Antibody variants against a HicB-like antitoxin domain

The surface this antibody Fv covers is a patch of beta strands, bordered by loops rich in acidic residues and by part of a helix. It belongs to a protein containing the HicB-like antitoxin domain of a toxin-antitoxin system. All structures and binding effects here are computed, not measured.

Target sequence: MKNLTFPIAIEPGSADHAFGVIVPDIPGCYAAGDTLEEAYANAKEAIEAHLDVLLDEGLPIPARRTLQEHRRNPDYADFTWGLVATRNIPALKKAVRINISLPEALVQEIDAYAQARGMSRSAFLALAAEHEMAEA

Starting antibody: VH: EVQLVQSGAEVKKPGSSVKVSCKASGGTFSDDIISWVRQAPGQGLEWMGVITIIYGRTDYAQKFQGRVTITADESTSTAYMELSSLRSEDTAVYYCARGYPNSAGLDLDYWGQGTLVTVSS VL: NFMLTQPHSVSESPGKTVTISCTRSSGKIRYSYVQWYQQRPGSAPTTVIYRNKERPSGVPDRFSGSIDSSSNSASLTISGLKTEDEADYYCQSVDDGFRYIVFGGGTKLTVL

Computed backbone of the complex, before any changes:
């Protein structure tokens, strides 16, 4: 499980426009709110919804630039900057090959359990890790 | 300087498909968000859908869901819109337009010249 | 799921000021951005206003955009009208989910 942090660019609100939020690292993602606090909360929801769609479609998670890199962009010169941490982004969508050592008897138990349920060793380990982390 | 150049006019029979191309030059194609908009004779603008090039993500207007397919080829900097099961009411000028991410992602700052598609029996 | 309603046509004399309205039927217009496009006959649309009030490079400052949250509407104002401003004008915004583009019905501006 991995929390990702996204810079957000905030256009100040006025009598005629709510606070506007642009997420430069996620094209097409933006939010609004009547207060700065609402705009932050709505931006977090919009980012998480956008990422959920990307993950469901098997698309890559956006590359993120730093806040300092974004602040140099003159298109955002009059914007206020913030950071939004996402909740619970599944890092397991992109498989990575790793080497681990486990007791031989435990590996045999894992394989028997997984095979009985039609899953791989890797799928079982990922599921078990997610369950253990969710219960903390 | 960004330019969007579309393929030429087409005449199609009802029930067939059309695929319109939109070649981008000037800028970085992978950063583009390309929308497709059509305009029937004497009518207003109608948004059909969009592709976010870097991720290959598409979103379609409900009216066209199931009939429209938007794709992109980064090697040629070209977006495509294919509309199937053509009817006479699909006769229109079809535009591609670039949306810019730093302007809320859905403003259309550059437009292609348009492609007339005529559907007649 | 919502409409942007514009007057079908407006007319005004050269040198005068015209305002074209764009009213959103549901959802709050202040939560999104409004763009305005100019389309001359036989040509593709071009942007005259984006993000409610910003002008692209090359668009004269006599073009201005505004939002009225109380009437849930946007307006395009063109002062010092010129005959070259005669065109169709479209407003555009996005749905509440910020995924789908919606255009207004368009307004034909005649400069008499």
């Amino acid at each position: 499980m991995k929390n990702l942090t996204f810079p957000i660019a905030i256009e100040p609100g006025s009598a005629d426009h709510a606070f506007g939020v642009i997420v430069p690292d996620i094209p097409g993602c933006y939010a609004a709110g009547d207060t700065l606090e609402e705009a932050y909360a709505n931006a977090k929801e919009a980012i998480e919804a956008h990422l959920d769609v990307l993950l469901d479609e098997g698309l890559p998670i956006p590359a993120r630039r730093t806040l300092q890199e974004h602040r140099r962009n003159p298109d955002y010169a009059d914007f206020t900057w913030g950071l939004v941490a996402t909740r619970n982004i599944p890092a397991l969508k992109k498989a990575v090959r790793i080497n681990i050592s486990l007791p031989e008897a435990l590996v045999q138990e894992i394989d028997a359990y997984a095979q009985a349920r039609g899953m791989s060793r890797s799928a079982f380990l990922a599921l078990a890790a997610e369950h253990e982390m969710a219960e903390a | 300087e960004v330019q969007l150049v579309q393929s030429g006019a087409e005449v199609k029979k009802p029930g067939s498909s059309v695929k319109v191309s939109c070649k981008a030059s000037g800028g970085t194609f992978s950063d583009d968000i390309i929308s497709w908009v059509r305009q029937a004779p004497g009518q207003g603008l109608e948004w059909m859908g969009v592709i976010t090039i870097i991720y290959g993500r598409t979103d379609y207007a409900q009216k066209f869901q199931g009939r429209v397919t938007i794709t992109a080829d980064e090697s040629t900097s070209t977006a495509y819109m294919e509309l199937s099961s053509l009817r006479s009411e699909d006769t229109a000028v079809y535009y591609c337009a670039r949306g810019y991410p730093n302007s809320a992602g859905l403003d259309l700052d550059y437009w292609g010249q348009g492609t007339l598609v005529t559907v007649s029996s | 799921n919502f409409m942007l309603t514009q007057p079908h046509s407006v007319s005004e004399s050269p040198g005068k000021t015209v305002t074209i309205s764009c009213t959103r039927s549901s959802g709050k217009i202040r939560y999104s951005y409004v763009q305005w496009y100019q389309q001359r006959p036989g040509s593709a649309p071009t942007t005259v206003i984006y993000r409610n009030k910003e002008r692209p490079s090359g668009v004269p400052d006599r073009f201005s955009g505004s939002i009225d949250s109380s009437s849930n509407s946007a307006s395009l104002t063109i002062s010092g009208l010129k005959t070259e401003d005669e065109a169709d004008y479209y407003c555009q915004s996005v749905d509440d989910g910020f995924r789908y583009i919606v255009f207004g019905g368009g307004t034909k501006l005649t400069v008499l």

HC and LC mark the antibody's heavy and light chains. Numbering is sequential along each chain and follows no antibody scheme. Each variant is made from, and compared with, the running best, initially the starting antibody.

HC Arg57Tyr + HC Asn102Asp replaces an arginine that hydrogen-bonds to target His50 and rests on Val53, and an asparagine that lies against target Tyr76 and bonds to it through the backbone. Predicted binding is weaker. The complex cannot be modelled reliably, so contacts offer no explanation.

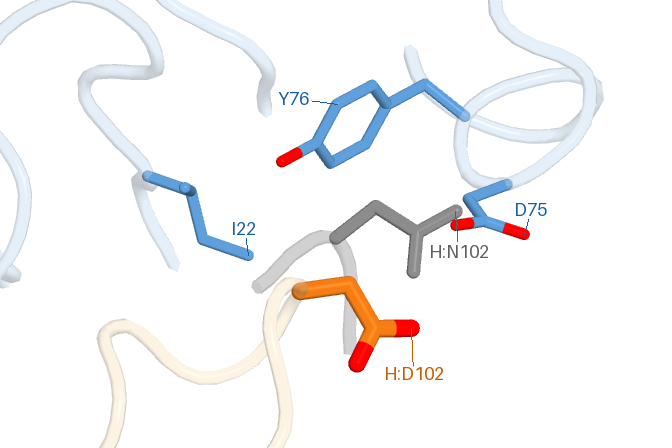
HC Asn102Asp, with the old side chain gray, the new one orange, and target Ile22, Asp75 and Tyr76 blue. Each close-up shows one of several predicted models, with close polar atoms joined by dashes; the text goes by what most predictions agree on, which may be fewer bonds.

LC Ser32Gln lengthens a CDR-L1 residue whose backbone hydrogen-bonds to target His17. Predicted binding is essentially unchanged. Glutamine only grazes that histidine, so its extra length seems to add little, and serine stays.

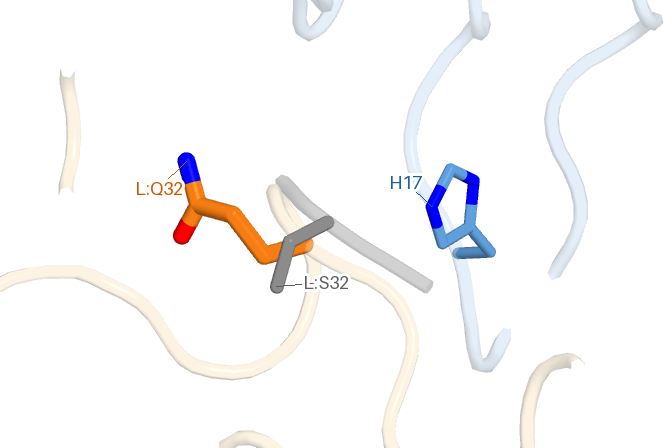
LC Ser32Gln beside target His17.

HC Asn102Asp alone puts a charge on the CDR-H3 residue lying against target Tyr76. This variant is expected to bind about as well and is set aside. Aspartate only brushes target Ile22 and Tyr76. Its tolerance suggests that the earlier pair suffers from the replacement of HC Arg57, or from the combination.

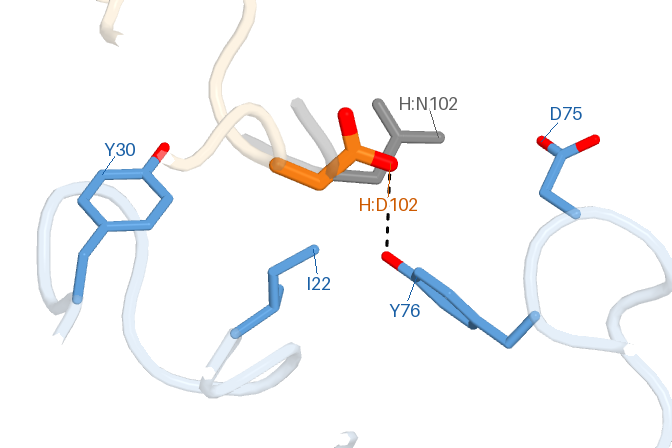
HC Asn102Asp with target Ile22, Tyr30, Asp75 and Tyr76.

LC Phe98Trp enlarges a CDR-L3 ring that sits on target strand residues Tyr30 and Ala31. Predicted binding holds level, and phenylalanine stays. Tryptophan keeps only the tyrosine contact, while CDR-H3 gains hydrogen bonds that may offset the loss.

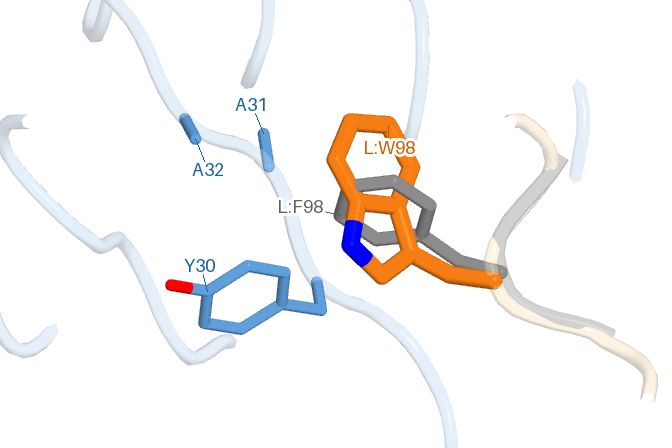
LC Phe98Trp with target Tyr30, Ala31 and Ala32.

LC Tyr31Arg replaces a CDR-L1 tyrosine that touches target Ala18, Ala32 and Asp34 and hydrogen-bonds to the aspartate. The replacement is predicted to boost binding, and this variant becomes the running best. Arginine lies against target Ala32 and bonds to its backbone, and LC Phe98 now reaches that alanine too. A flexible polar side chain may suit this acidic edge better than a bulky ring.

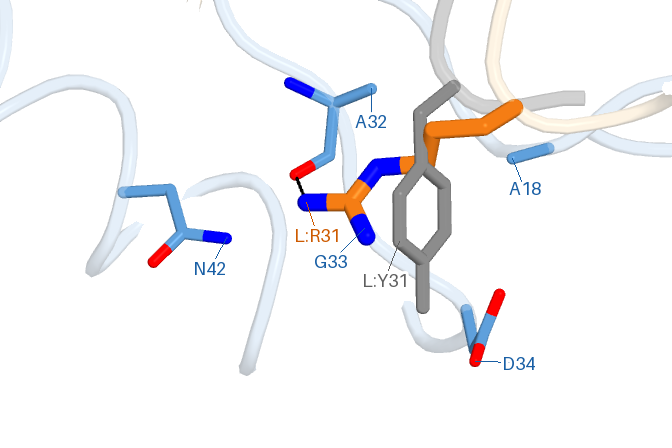
LC Tyr31Arg with target Ala18, Ala32, Gly33, Asp34 and Asn42.

HC Tyr55Arg + LC Phe98His changes two aromatics. The CDR-H2 tyrosine nestles against target Pro27, Leu54 and Pro62 and bonds to the backbone of Asp25, while the phenylalanine covers target Tyr30, Ala31 and Ala32. The variant is expected to be a much weaker binder. Its placement on the target is uncertain. Both replacements bring polar groups to nonpolar patches, a plausible cost, but their effects cannot be separated.

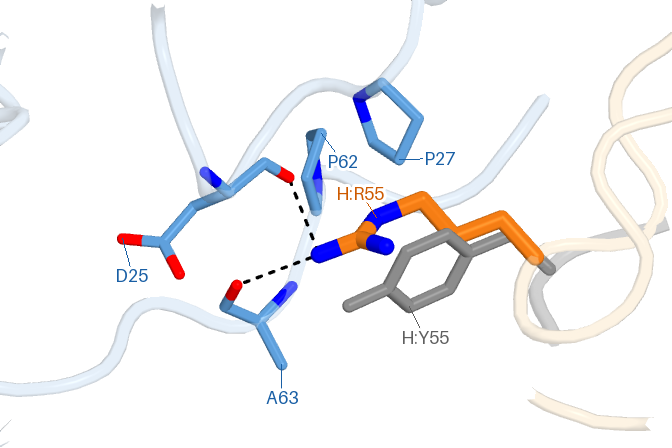
HC Tyr55Arg, with the old binder overlaid on the new pose, near target Asp25, Pro27, Pro62 and Ala63.

LC Phe98Leu swaps the ring covering target Tyr30, Ala31 and Ala32 for a smaller, branched side chain. This is predicted to diminish binding. Leucine no longer reaches target Ala32, a loss of coverage that may matter in this version of the antibody.

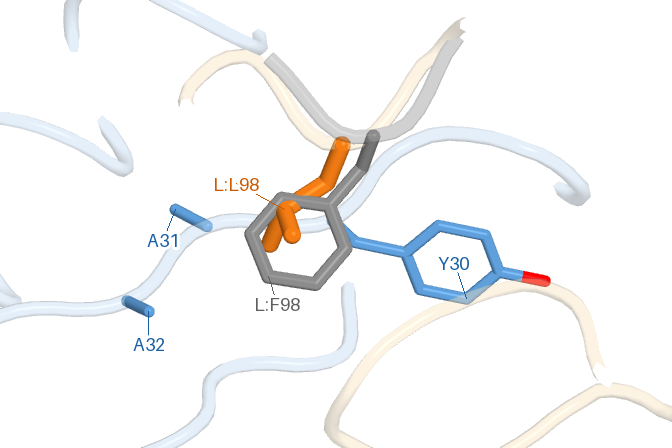
LC Phe98Leu with target Tyr30, Ala31 and Ala32.

HC Gly99Ile + HC Gly105Ser adds side chains to two CDR-H3 glycines, the first without lasting target contact and the second just skimming target Tyr30. Predicted binding is stronger, and both replacements join the running best. Isoleucine only grazes that tyrosine and serine makes no consistent contact, but HC Tyr100 now hydrogen-bonds to target Asp75, and HC Asn102 settles against target Asp75 and Tyr76. Glycine makes a backbone flexible, so the pair may act by steadying the loop in a useful shape.

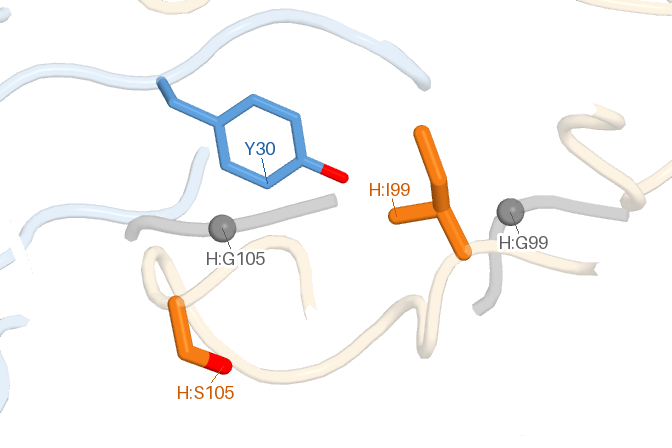
HC Gly99Ile + HC Gly105Ser near target Tyr30.

HC Asn102Gly + HC Ser105Gly removes an asparagine hydrogen-bonded to target Asp75 and Tyr76, along with a serine that has no regular target partner. The result is expected to be a weaker binder. HC Gly102 only brushes target Ile22, and neighboring loop residues lose hydrogen bonds to target Glu11 and Asp75. A looser loop would fit this, though neither replacement is tested alone.

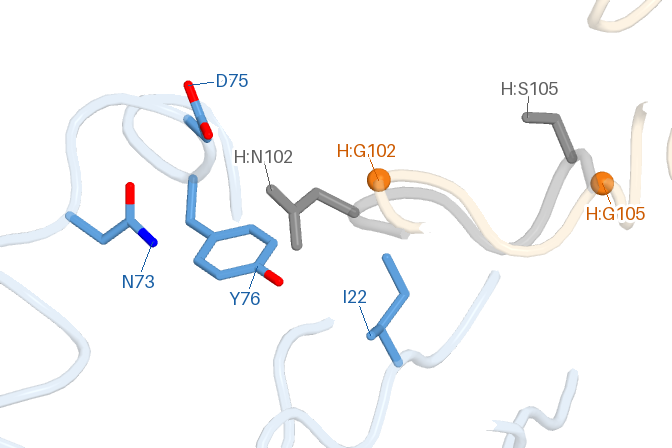
HC Asn102Gly + HC Ser105Gly with target Ile22, Asn73, Asp75 and Tyr76.

LC Phe98Trp, made on the current running best, enlarges the ring lying over target Tyr30, Ala31 and Ala32. Predicted binding is much weaker. Tryptophan touches the same residues, but CDR-H3 loses hydrogen bonds to target Glu11 and Asp75. The larger ring, tolerated in the starting antibody, may disturb the remodelled loop.

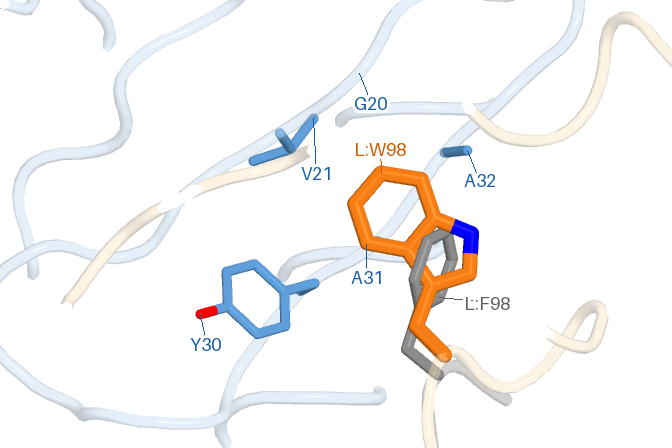
LC Phe98Trp with target Gly20, Val21, Tyr30, Ala31 and Ala32.

HC Asn102Lys places a positive charge where asparagine bonds to target Asp75 and Tyr76. Predicted binding scarcely moves, so asparagine stays. Lysine touches both residues and forms a salt bridge with the aspartate, which loses its bond to HC Tyr100. One polar interaction probably just substitutes for others.

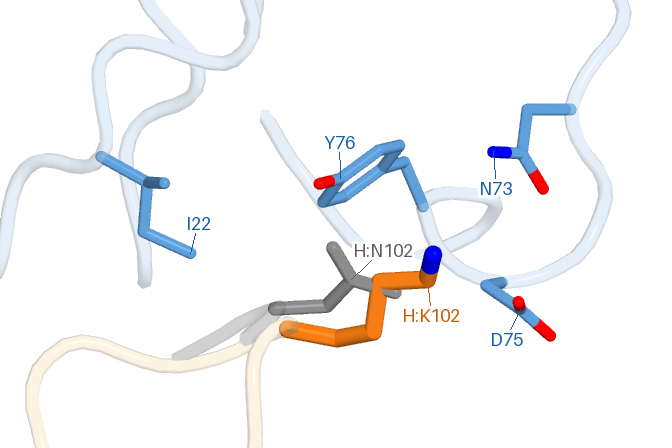
HC Asn102Lys with target Ile22, Asn73, Asp75 and Tyr76.

LC Arg31Ser shortens a residue that now forms a salt bridge with target Glu38. Binding is predicted to be similar, and arginine is kept. Serine makes only glancing contact with target Ala32. The bridge thus seems dispensable, and the earlier gain here may owe more to removing tyrosine than to adding charge.

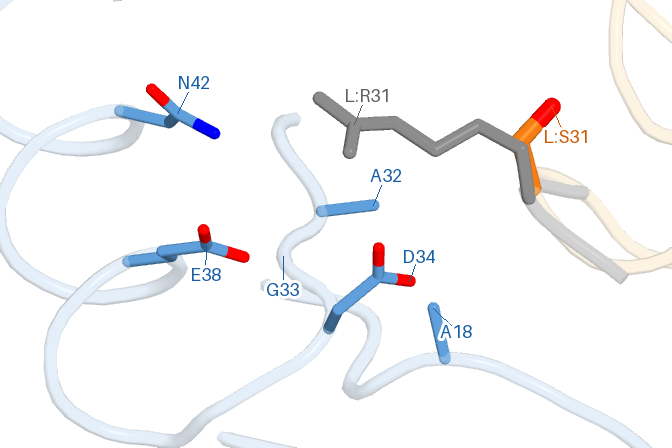
LC Arg31Ser with target Ala32, Asp34, Glu38 and their neighbors.

LC Phe98Leu again trims the side chain spanning target Tyr30, Ala31 and Ala32. Predicted binding is about the same, and phenylalanine remains. Leucine loses target Ala32 just as before, so its contacts do not explain the different outcome.

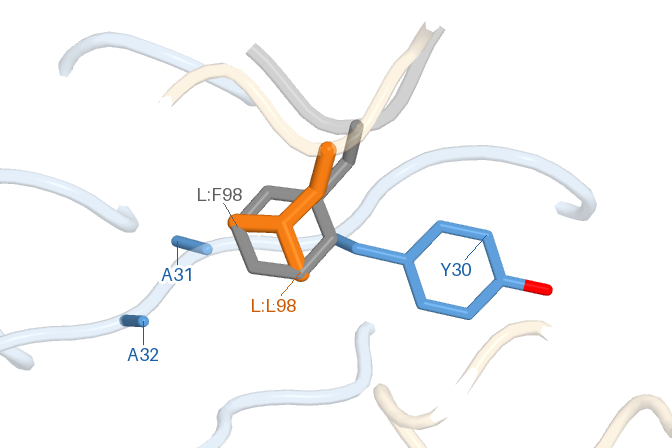
LC Phe98Leu beside target Tyr30, Ala31 and Ala32.

HC Ile33Trp enlarges a CDR-H1 residue in light contact with target Pro27, Gly28 and Tyr30. The replacement is predicted to diminish binding. Tryptophan presses against the glycine and tyrosine, but CDR-H3 loses hydrogen bonds to target Glu11 and Tyr76. Its bulk probably displaces that loop, costing more than the closer contact returns.

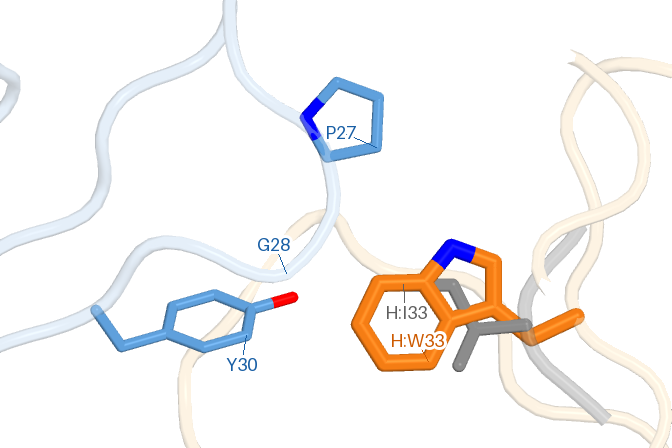
HC Ile33Trp with target Pro27, Gly28 and Tyr30.

HC Ile33Val shortens the same isoleucine at the fringe of target Pro27, Gly28 and Tyr30. The variant is expected to bind comparably and is not kept. Valine still skims the proline and glycine, suggesting that a modest side chain suffices.

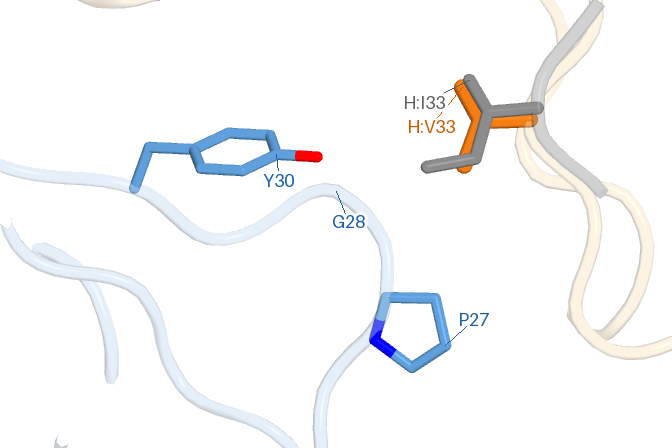
HC Ile33Val with target Pro27, Gly28 and Tyr30.

HC Asn102Phe + LC Tyr33His replaces the asparagine bonded to target Asp75 and Tyr76, and a tyrosine that bonds to target Glu11 and leans on His17. Little changes in predicted binding, and neither replacement is carried forward. Phenylalanine touches the asparagine's partners without hydrogen bonds, while histidine keeps the bond to target Glu11 and the contact with His17. Each may preserve enough of its predecessor's role.

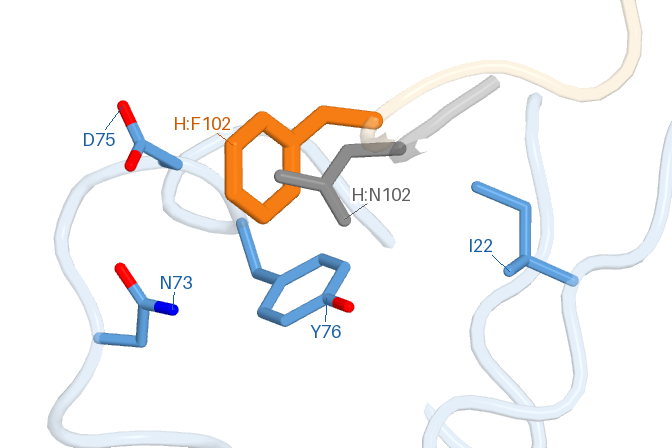
HC Asn102Phe with target Ile22, Asn73, Asp75 and Tyr76.

HC Ala104Trp enlarges a CDR-H3 alanine that touches target Gly20 and bonds through its backbone to target Glu11. This variant is expected to be a stronger binder and becomes the running best. Tryptophan hydrogen-bonds to target Glu11 and spreads across His17, Ala18, Phe19, Gly20, Ile22, Tyr30 and Ala32. The small glycine and alanines there likely leave a hollow that its broad ring fills.

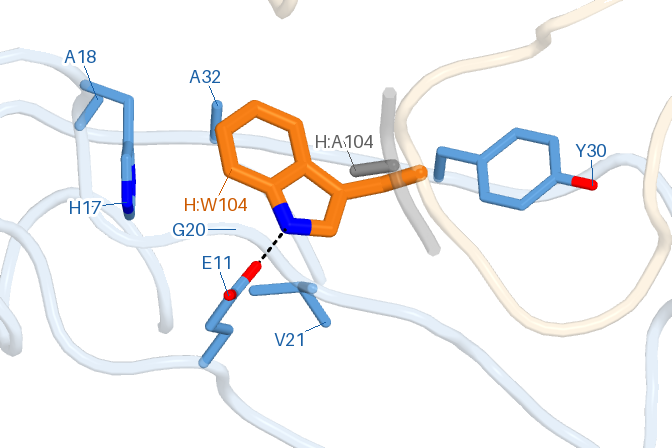
HC Ala104Trp with target Glu11, His17, Ala18, Gly20, Val21, Tyr30 and Ala32.

The best design overall carries HC Gly99Ile + HC Ala104Trp + HC Gly105Ser + LC Tyr31Arg, and its predicted binding is much stronger than that of the starting antibody.

Final antibody: VH: EVQLVQSGAEVKKPGSSVKVSCKASGGTFSDDIISWVRQAPGQGLEWMGVITIIYGRTDYAQKFQGRVTITADESTSTAYMELSSLRSEDTAVYYCARIYPNSWSLDLDYWGQGTLVTVSS VL: NFMLTQPHSVSESPGKTVTISCTRSSGKIRRSYVQWYQQRPGSAPTTVIYRNKERPSGVPDRFSGSIDSSSNSASLTISGLKTEDEADYYCQSVDDGFRYIVFGGGTKLTVL

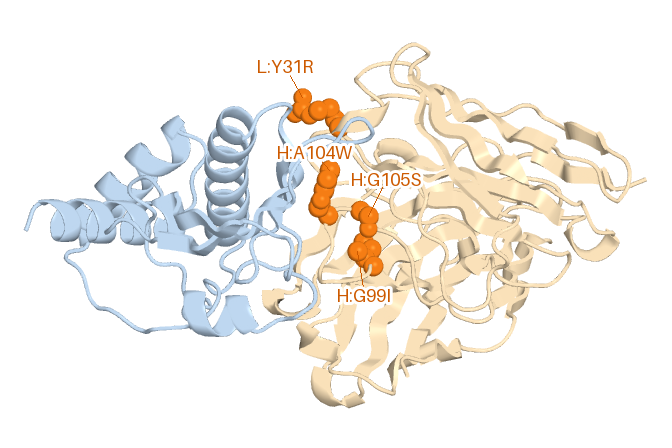
The whole final complex, with the target pale blue, the antibody pale orange, and side chains that differ from the start as orange spheres.

Against this target, the predictions favor aromatic side chains on the nonpolar surfaces: tryptophan at HC 104 over target Gly20, phenylalanine at LC 98 along target Tyr30 to Ala32, and probably tyrosine at HC 55 against target Pro27 and Leu54. They also favor the pairing of HC Ile99 and Ser105, which seems to support CDR-H3 indirectly.

Around this core, the modelled interface offers polar partners to target Glu11, Asp34 and Asp75, and HC Arg57 appears worth keeping beside target His50. LC 31 accepts arginine or serine and HC 102 accepts varied side chains, with no clear predicted reward for a salt bridge at either. The predictions argue against tryptophan at HC 33, tryptophan at LC 98 in the later designs, glycines together at HC 102 and 105, and polar replacements together at HC 55 and LC 98. Added bulk is favored where the target seems to leave room, and disfavored where it costs CDR-H3 hydrogen bonds without covering much new surface.